# Wiki: Nanobody design against a YgiT-type zinc finger protein

The target is a YgiT-type zinc finger protein from Bacillaceae, and the sequence used here may be one domain of it. The binder is a nanobody. Structures and binding outcomes here are all computed; nothing has been measured, and whether any of these designs really binds is unknown.

Target sequence: MDSCPKCQGMLRIGKTFYTFDGNNTEESPIVAFINMPMLCLNAECENYAGEDQSKPRYIVETVKNQVN

Starting nanobody sequence: QVQLVESGGGLVQAGGSLRLSCAASGRTFSNYIMAWFRQAPGKEREFVAAVSGDGVRIYADSVKGRFTISRDNAKNTVFLQMNSLKPEDTAVYYCAALRRLGIVDSPEYYDYWGQGTQVTVSS

The two are predicted to dock like this:
């Protein structure tokens, strides 16, 4: 999603982070994801992420993309 | 219980290369995600690279194309090949081990840490 569900403002990508998933087996090999937290930067919105985008007080959603 | 010991740090001219090694002791090395972090004076510990037990690798944007992480599970060793070094790569480099799942580029998720090895890149 690219719009805030409360104020309709365009969401911004916050500090990304990496995760691994799987368990190192043939059935579930390890895969890597970049995680993109989607932030509302409208200070008037109840979903406002706050001033420090690297430590948001609210994240609208986190989008995951596989990177391997 | 895992113990980690880094080696291979030193002083190098900008544009040069270094290879860091991390010797791990303990059981089931292949089950751990192994990573390198670095910390410059006055800064927080910063993610550099990680490798899963089966060889999936990820890198911080600032080092992609210049650094290569690798592991040798038979020797319980992790390596960081650092090419095209820049003065901003100057830091203490730490080897770290993460049990299975977690946020890979976040230092608070790592269970075991080495003592660090100093890398200094002069201009």
């Amino acid at each position: 999603m690219d719009s805030c569900p409360k104020c309709q403002g365009m969401l911004r990508i916050g500090k990304t982070f990496y995760t691994f998933d799987g368990n190192n087996t043939e059935e579930s090999p390890i895969v890597a994801f970049i995680n993109m937290p989607m932030l509302c930067l409208n200070a008037e919105c109840e979903n406002y992420a706050g001033e420090d985008q690297s430590k948001p007080r609210y994240i609208v959603e986190t989008v995951k993309n596989q990177v391997n | 219980q895992v113990q980690l010991v880094e080696s291979g740090g030193g002083l190098v001219q900008a544009g040069g290369s270094l290879r860091l090694s991390c010797a791990a002791s303990g059981r089931t090395f292949s089950n751990y995600i192994m990573a390198w972090f670095r910390q410059a004076p006055g800064k927080e510990r910063e993610f550099v690279a990680a490798v899963s037990g089966d060889g999936v690798r990820i890198y911080a944007d600032s080092v992609k194309g210049r650094f290569t992480i690798s592991r040798d599970n038979a020797k319980n060793t992790v390596f960081l090949q650092m090419n095209s070094l820049k003065p901003e790569d100057t830091a203490v480099y730490y080897c770290a081990a993460l049990r299975r799942l977690g946020i890979v580029d976040s230092p608070e998720y790592y269970d075991y840490w080495g003592q660090g090895t100093q890398v200094t890149v002069s201009s």

Residues are numbered sequentially along each chain as shown, so nanobody positions do not follow an antibody numbering scheme.

In the starting model, the nanobody lies mainly against a target strand running from F17 to D21, with the loop residues N24, I30 and N68 at the edge. Much of this surface is greasy or aromatic. From CDR1, binder I33 packs against target F20. From CDR2, S52, D54, V56 and I58 gather around target F20 and I30, and I58 also reaches Y18 and A32. From CDR3, L101 covers F20 and D21, I103 sits on F17, and V104 pairs backbone to backbone with Y18. Next to it, the side chain of D105 hydrogen-bonds to the backbone of Y18.

Each step below tries one or two replacements on the template, meaning the best design so far. A replacement is carried forward only if the predicted result improves on the template.

**Step 1.** Two neighbouring CDR2 replacements are made together: G53->P and D54->S. In the starting design, G53 only grazes target N24, while D54 packs against N24 and I30 and its side chain hydrogen-bonds to the backbone of I30. The pair is computed to be favorable, and both replacements enter the template. P53 now packs against I30, while S54 keeps only light contact with N24 and I30. Elsewhere, the binder's G102 gains a backbone-to-backbone hydrogen bond with F20. A likely reason is that proline offers target I30 a nonpolar surface that glycine lacks, though the pair alone cannot say how much each replacement contributes.

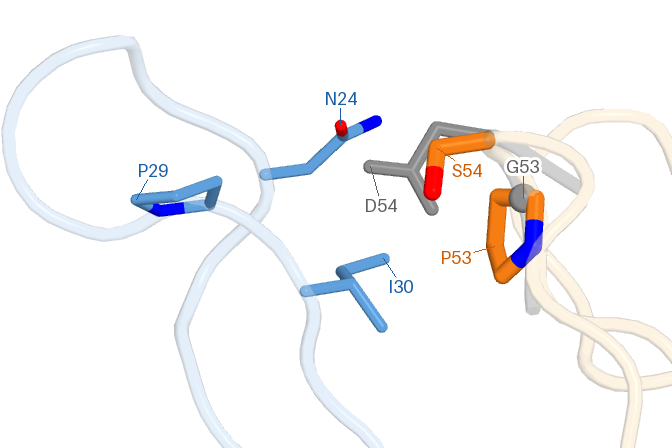
G53->P and D54->S in CDR2, near target N24, P29 and I30, with old side chains gray, new ones orange and target residues blue. In every panel, a dashed line is a polar contact in that particular model; the discussion ignores those that don't recur across predictions.

**Step 2.** The replacement is I58->Y, late in CDR2. In the template, I58 packs against target Y18, F20 and A32, in the middle of the greasy patch. Computed binding goes down sharply, and the template keeps I58. The model gives no reliable placement for Y58, so there are no new contacts to read. Tyrosine is much larger than isoleucine and carries a polar hydroxyl, and it may simply not fit in this space.

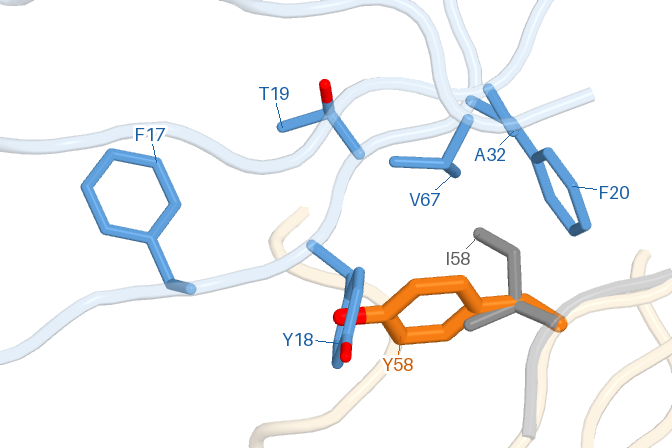
I58->Y laid onto the earlier design's pose, with target Y18, F20 and A32 among the residues drawn.

**Step 3.** In CDR3, the replacement is G102->A, which adds a single methyl group. G102 holds a backbone-to-backbone hydrogen bond with target F20. The change is computed to be unfavorable, by a clear but not extreme margin, so G102 stays. In the variant that hydrogen bond is gone, and A102 makes only light contact with Y18, T19 and F20. The binder's A50 also loses its packing on F20. Even a small side chain may be too much bulk at this position.

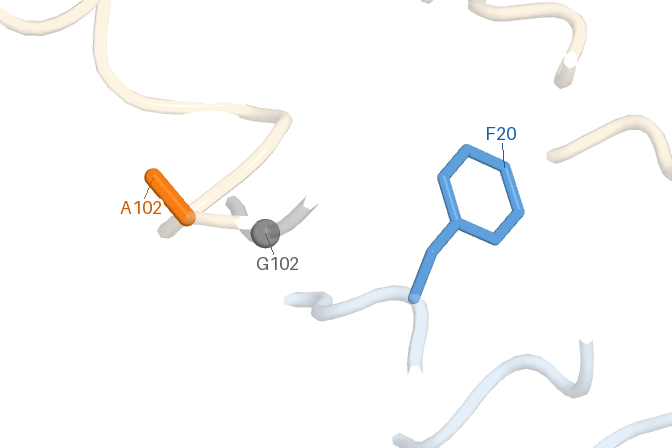
G102->A in CDR3, beside target F20.

**Step 4.** Two CDR3 replacements are tried together: G102->S and D105->E. G102 has the backbone pairing with target F20 just described. D105 packs against F17 and Y18, and its side chain hydrogen-bonds to the backbone of Y18. For the pair, computed binding goes down by a large margin, and neither replacement is kept. Neither new residue is placed with confidence. Glutamate keeps the negative charge of aspartate but is longer, which may upset a close fit; the double change does not show which replacement does the damage.

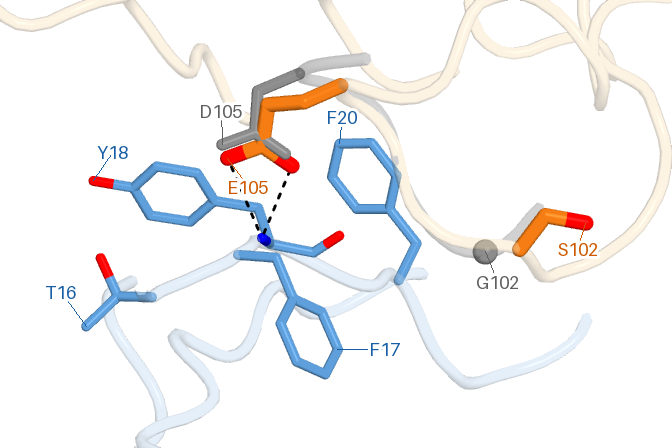
G102->S and D105->E in CDR3, near target T16, F17, Y18 and F20.

**Step 5.** This step pairs G55->D with R57->T, both in CDR2. G55 has no lasting contact with the target, and R57 only brushes F20. Computed binding is essentially unchanged, and the template stays as it was. D55 still finds no stable partner on the target, while T57 lightly touches F20 and A32. Both side chains appear to sit at the margin of the interface, which would explain why swapping them matters so little.

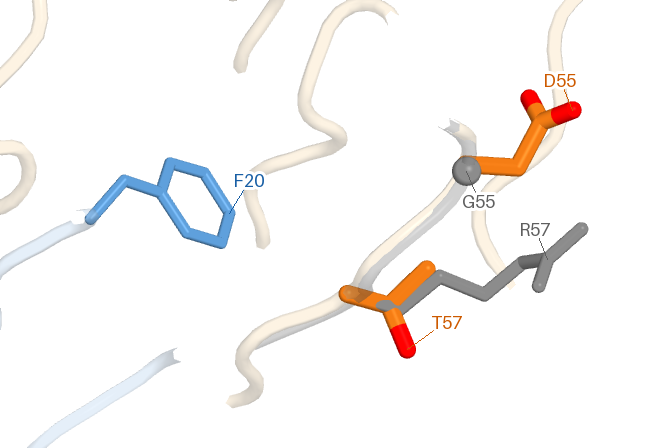
G55->D and R57->T in CDR2, near target F20.

**Step 6.** The replacement P53->G restores the original glycine at position 53 while leaving S54 in place. P53 packs against target I30. The result is computed to be strongly unfavorable, and P53 remains. The variant's G53 has no dependable position in the model. Glycine has no side chain to cover I30, which is the simplest explanation. The step also shows that, with serine at 54, the design depends on the proline, at least in prediction.

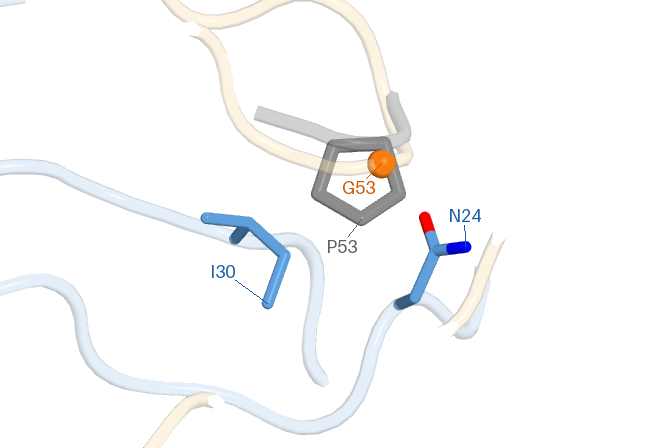
P53->G in CDR2, near target N24 and I30.

**Step 7.** In CDR3, I103->S swaps a greasy, branched side chain for a small polar one. I103 packs against target F17, an aromatic residue at the start of the strand. Computed binding falls steeply, and I103 is retained. The model does not settle on a position for S103. Serine is both smaller and more polar than isoleucine, so it is probably a poor partner for the ring of F17.

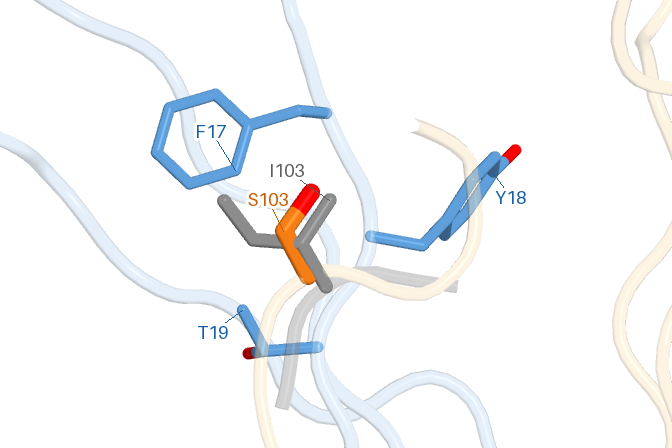
I103->S in CDR3, near target F17, Y18 and T19.

**Step 8.** The replacement is S54->L in CDR2. S54 makes only light contact with target N24 and I30. Although the old residue does little visible work, the change is computed to be highly unfavorable, and S54 stays. L54 cannot be placed reliably. Leucine is bulkier than serine and cannot hydrogen-bond through its side chain, so it may be unwelcome beside the polar N24, even with the greasy I30 close by.

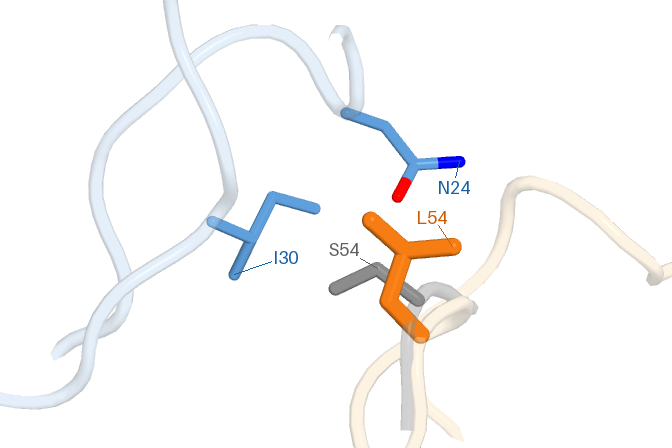
S54->L in CDR2, near target N24 and I30.

**Step 9.** V104->L enlarges a CDR3 side chain at the centre of the interface. V104 packs against target Y18 and F20 and pairs with Y18 backbone to backbone. Here computed binding goes down a great deal, and the template is unchanged. No trustworthy contacts can be assigned to L104. Since both residues are greasy, size or shape is a likelier cause than polarity: the longer leucine may not fit where valine does.

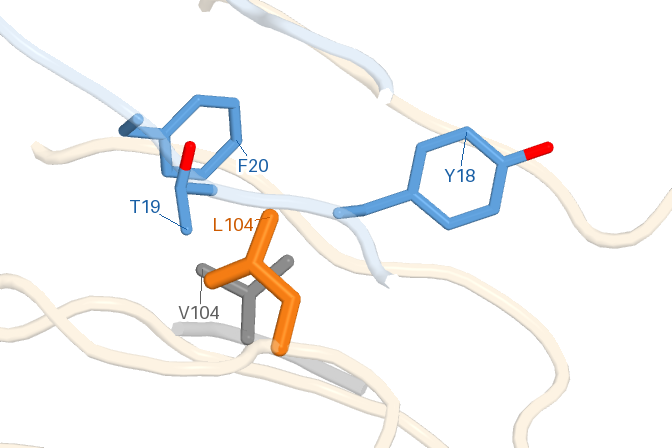
V104->L in CDR3, near target Y18, T19 and F20.

**Step 10.** Two CDR2 replacements arrive together: S52->I and S54->A. S52 packs against target F20 and I30, and S54 lightly touches N24 and I30. The pair is computed to be unfavorable by a wide margin, so both serines stay. The new side chains have no confident placement. Isoleucine is considerably larger than serine and may crowd the space by F20 and I30, but this step cannot separate its effect from that of the alanine.

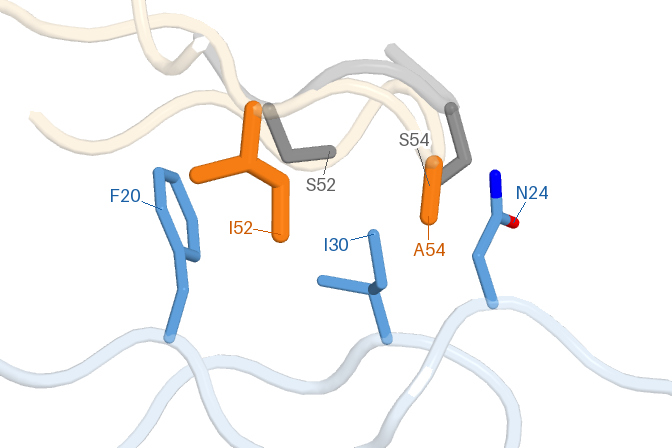
S52->I and S54->A laid onto the earlier design's pose, near target F20, N24 and I30.

**Step 11.** S52->D changes the same CDR2 serine on its own. As before, S52 packs against target F20 and I30. Computed binding drops heavily, and S52 is kept. The model offers no firm position for D52. Aspartate brings a negative charge up against two greasy target residues, an environment that is unlikely to repay the cost of stripping water from that charge.

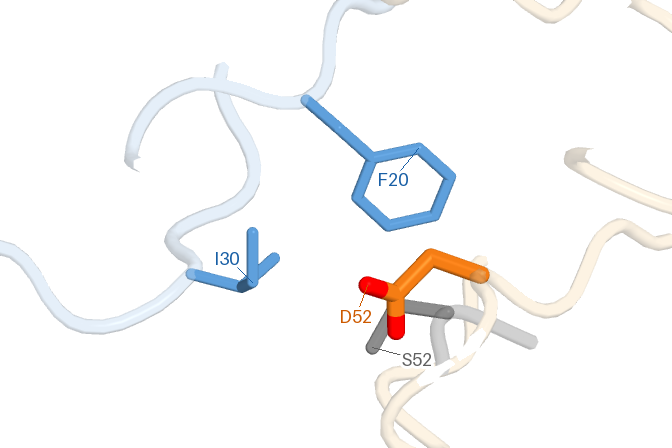
S52->D in CDR2, near target F20 and I30.

**Step 12.** The replacement is V56->T, also in CDR2. V56 packs against target F20, I30 and N68. Threonine has a similar size and shape but carries a hydroxyl. It is computed to be unfavorable, a plain loss rather than a collapse, and V56 stays. T56 still packs against F20, and its side chain gains a hydrogen bond to the backbone of I30, but the packing against I30 and N68 is lost. The new hydrogen bond apparently does not make up for the lost greasy contact.

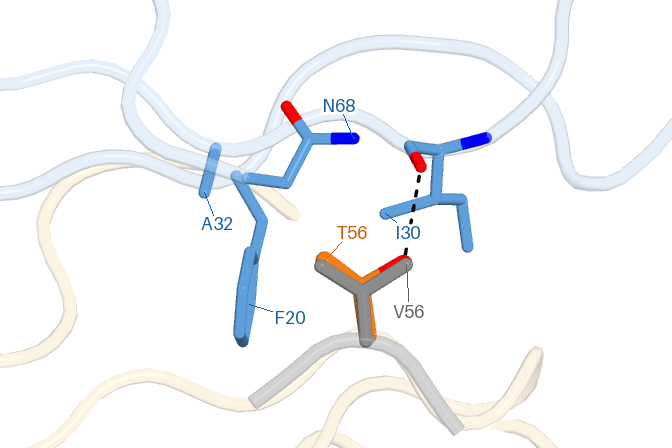
V56->T in CDR2, near target F20, I30, A32 and N68.

**Step 13.** D105->L removes the charge at this CDR3 position. D105 packs against target F17 and Y18, and its side chain hydrogen-bonds to the backbone of Y18. Computed binding goes down severely, and D105 remains. L105 has no well-defined place in the model. Leucine cannot replace the hydrogen bond that aspartate makes, which is probably a major part of the loss.

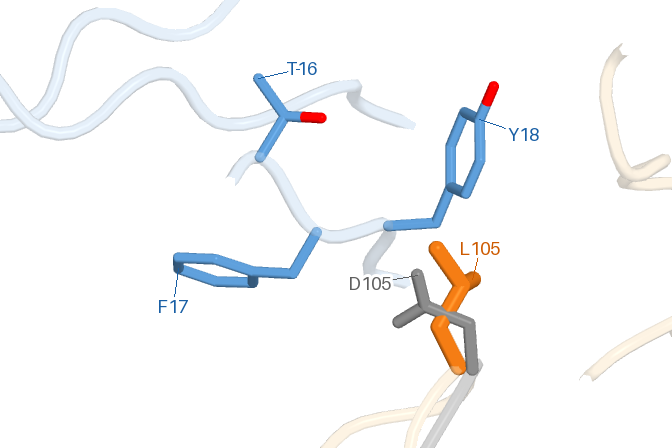
D105->L laid onto the earlier design's pose, near target T16, F17 and Y18.

**Step 14.** I103->F puts an aromatic ring where isoleucine packs against target F17. Two aromatic rings can stack well when there is room for them. This replacement, however, is computed to be strongly unfavorable, and I103 stays. F103 is not placed with any confidence. Phenylalanine is greasy, so polarity is not the problem; its greater bulk is the more likely one.

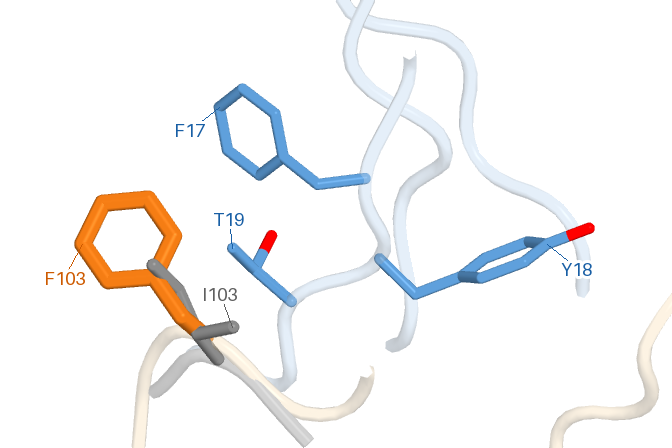
I103->F in CDR3, near target F17, Y18 and T19.

**Step 15.** R57->T is now tried alone in CDR2. R57 just brushes target F20. Computed binding holds level, and the template keeps R57. T57 makes the same sort of slight contact with F20. The arginine's charge and length seem to add little here. Because the earlier pair with G55->D also came out level, that aspartate probably has little effect either.

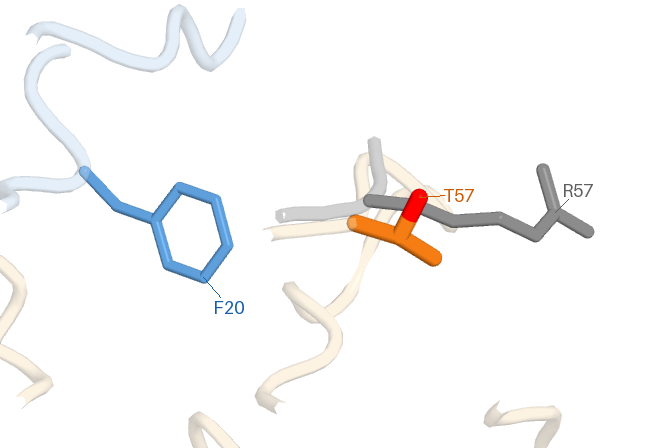
R57->T in CDR2, near target F20.

**Step 16.** I58->V trims one carbon from the CDR2 residue that packs against target Y18, F20 and A32. The replacement is computed to be favorable, and V58 joins the template. V58 keeps its packing on Y18 and F20 but gives up A32. Next to it, the binder's Y59 gains a hydrogen bond from its backbone to Y18. The slightly smaller side chain may allow a closer fit, with the new hydrogen bond outweighing the lost contact.

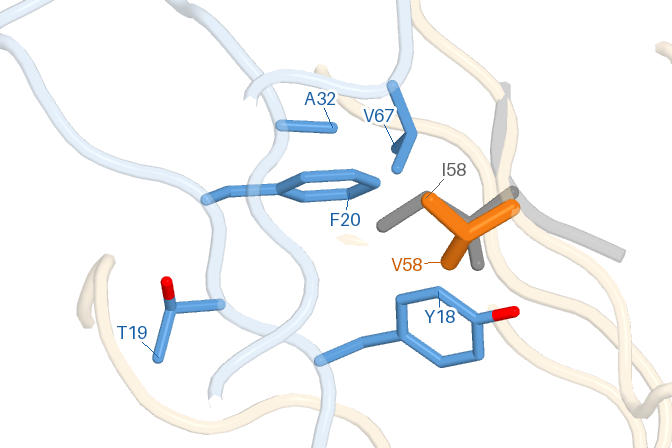
I58->V in CDR2, with target Y18, F20 and A32 among the residues drawn.

**Step 17.** The replacement is L101->M in CDR3. L101 packs against target F20 and I30. With methionine, computed binding goes up, and M101 is carried forward. M101 packs against the same two residues, so the contacts do not explain the gain. Methionine is greasy like leucine but more flexible, which might help it settle against this surface.

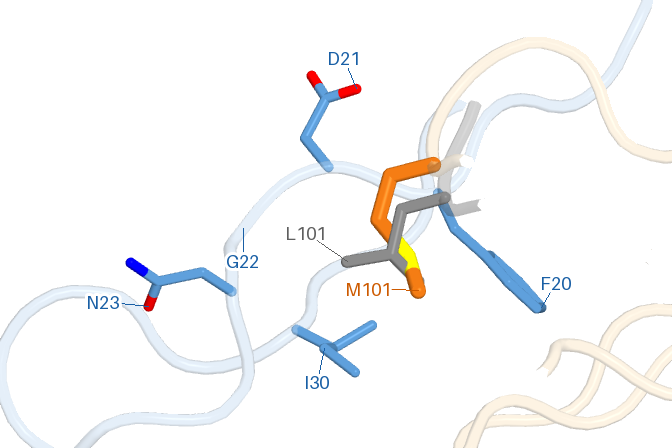
L101->M in CDR3, with target F20, D21 and I30 among the residues drawn.

**Step 18.** I103->A shortens the CDR3 side chain that packs against target F17. Alanine stays nonpolar but is much smaller. It is computed to be unfavorable, though less drastically than serine or phenylalanine at this position, and I103 stays. A103 only skims F17, Y18 and T19. The likely cause is lost greasy surface against F17.

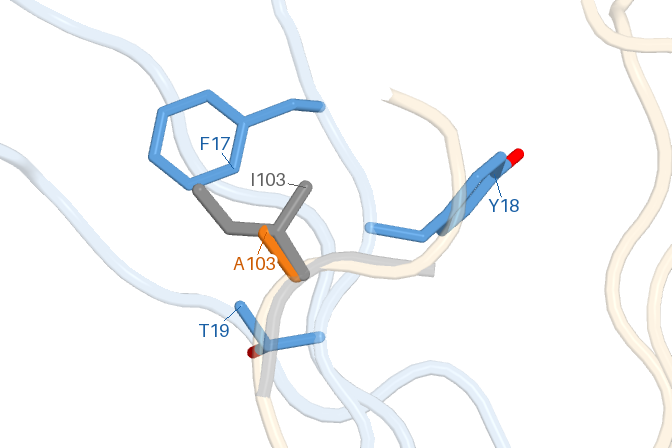
I103->A in CDR3, near target F17, Y18 and T19.

**Step 19.** G102->S is tested by itself in CDR3, where G102 pairs backbone to backbone with target F20. Computed binding goes down plainly, and G102 stays. S102 keeps the backbone hydrogen bond, so losing that bond cannot be the cause. The binder's A50 does lose its packing on F20, while I103 gains contact with T19. As with alanine, the added side chain may be what this tight spot tolerates poorly.

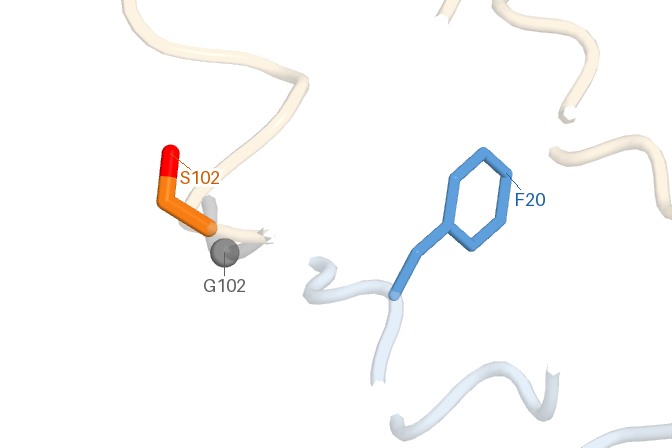
G102->S in CDR3, beside target F20.

**Final design.** The overall best is the template after step 17. It carries G53->P, D54->S, I58->V and L101->M, and it is predicted to bind far better than the starting design. The model has moderate confidence in its interface.

Final nanobody sequence: QVQLVESGGGLVQAGGSLRLSCAASGRTFSNYIMAWFRQAPGKEREFVAAVSPSGVRVYADSVKGRFTISRDNAKNTVFLQMNSLKPEDTAVYYCAALRRMGIVDSPEYYDYWGQGTQVTVSS

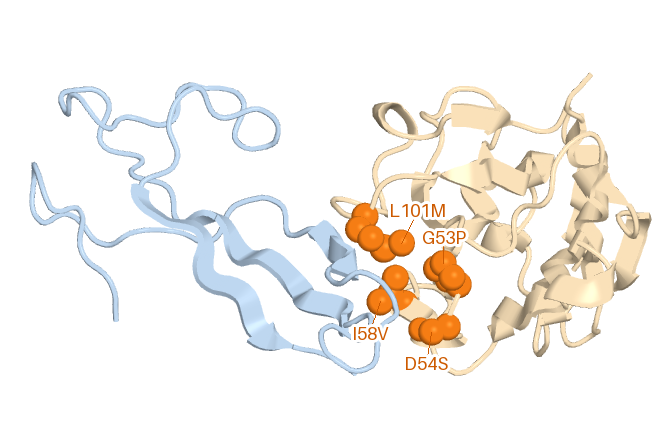
The whole final complex, with the target pale blue, the nanobody pale orange and the side chains that differ from the start shown as orange spheres.

## What this target wants from a binder

The predictions favor a binder that lays CDR3 along the F17 to D21 strand and closes CDR2 over F20 and I30.

In CDR3, position 103 calls for a mid-sized greasy side chain against F17: isoleucine is preferred, alanine is too small, and serine and phenylalanine are much worse. Position 104 favors valine over the longer leucine. Position 105 favors aspartate, whose side chain hydrogen-bonds to the backbone of Y18. Leucine fails there in prediction, while glutamate was tried only alongside a change at 102 and remains uncertain. Position 102 is best left as glycine, since both alanine and serine cost predicted binding. At 101, methionine is favored over leucine, for reasons the contacts do not show.

In CDR2, position 58 favors valine, with isoleucine somewhat behind and tyrosine far behind. Position 56 favors valine over threonine, so greasy packing counts for more there than an extra hydrogen bond. Position 52 favors a small, uncharged serine; aspartate is heavily penalized, and isoleucine looks poor but was tested only together with a second change. Proline at 53 is strongly preferred over glycine when serine sits at 54. Serine at 54 is much preferred over leucine, but its advantage over the original aspartate was never separated from the arrival of the proline.

What to avoid, then, is extra bulk in the tight central positions, charge against F20 and I30, and polar swaps where greasy side chains meet the target. Position 57 tolerates change, and 55 probably does too, so the predictions give little reason to look for gains there.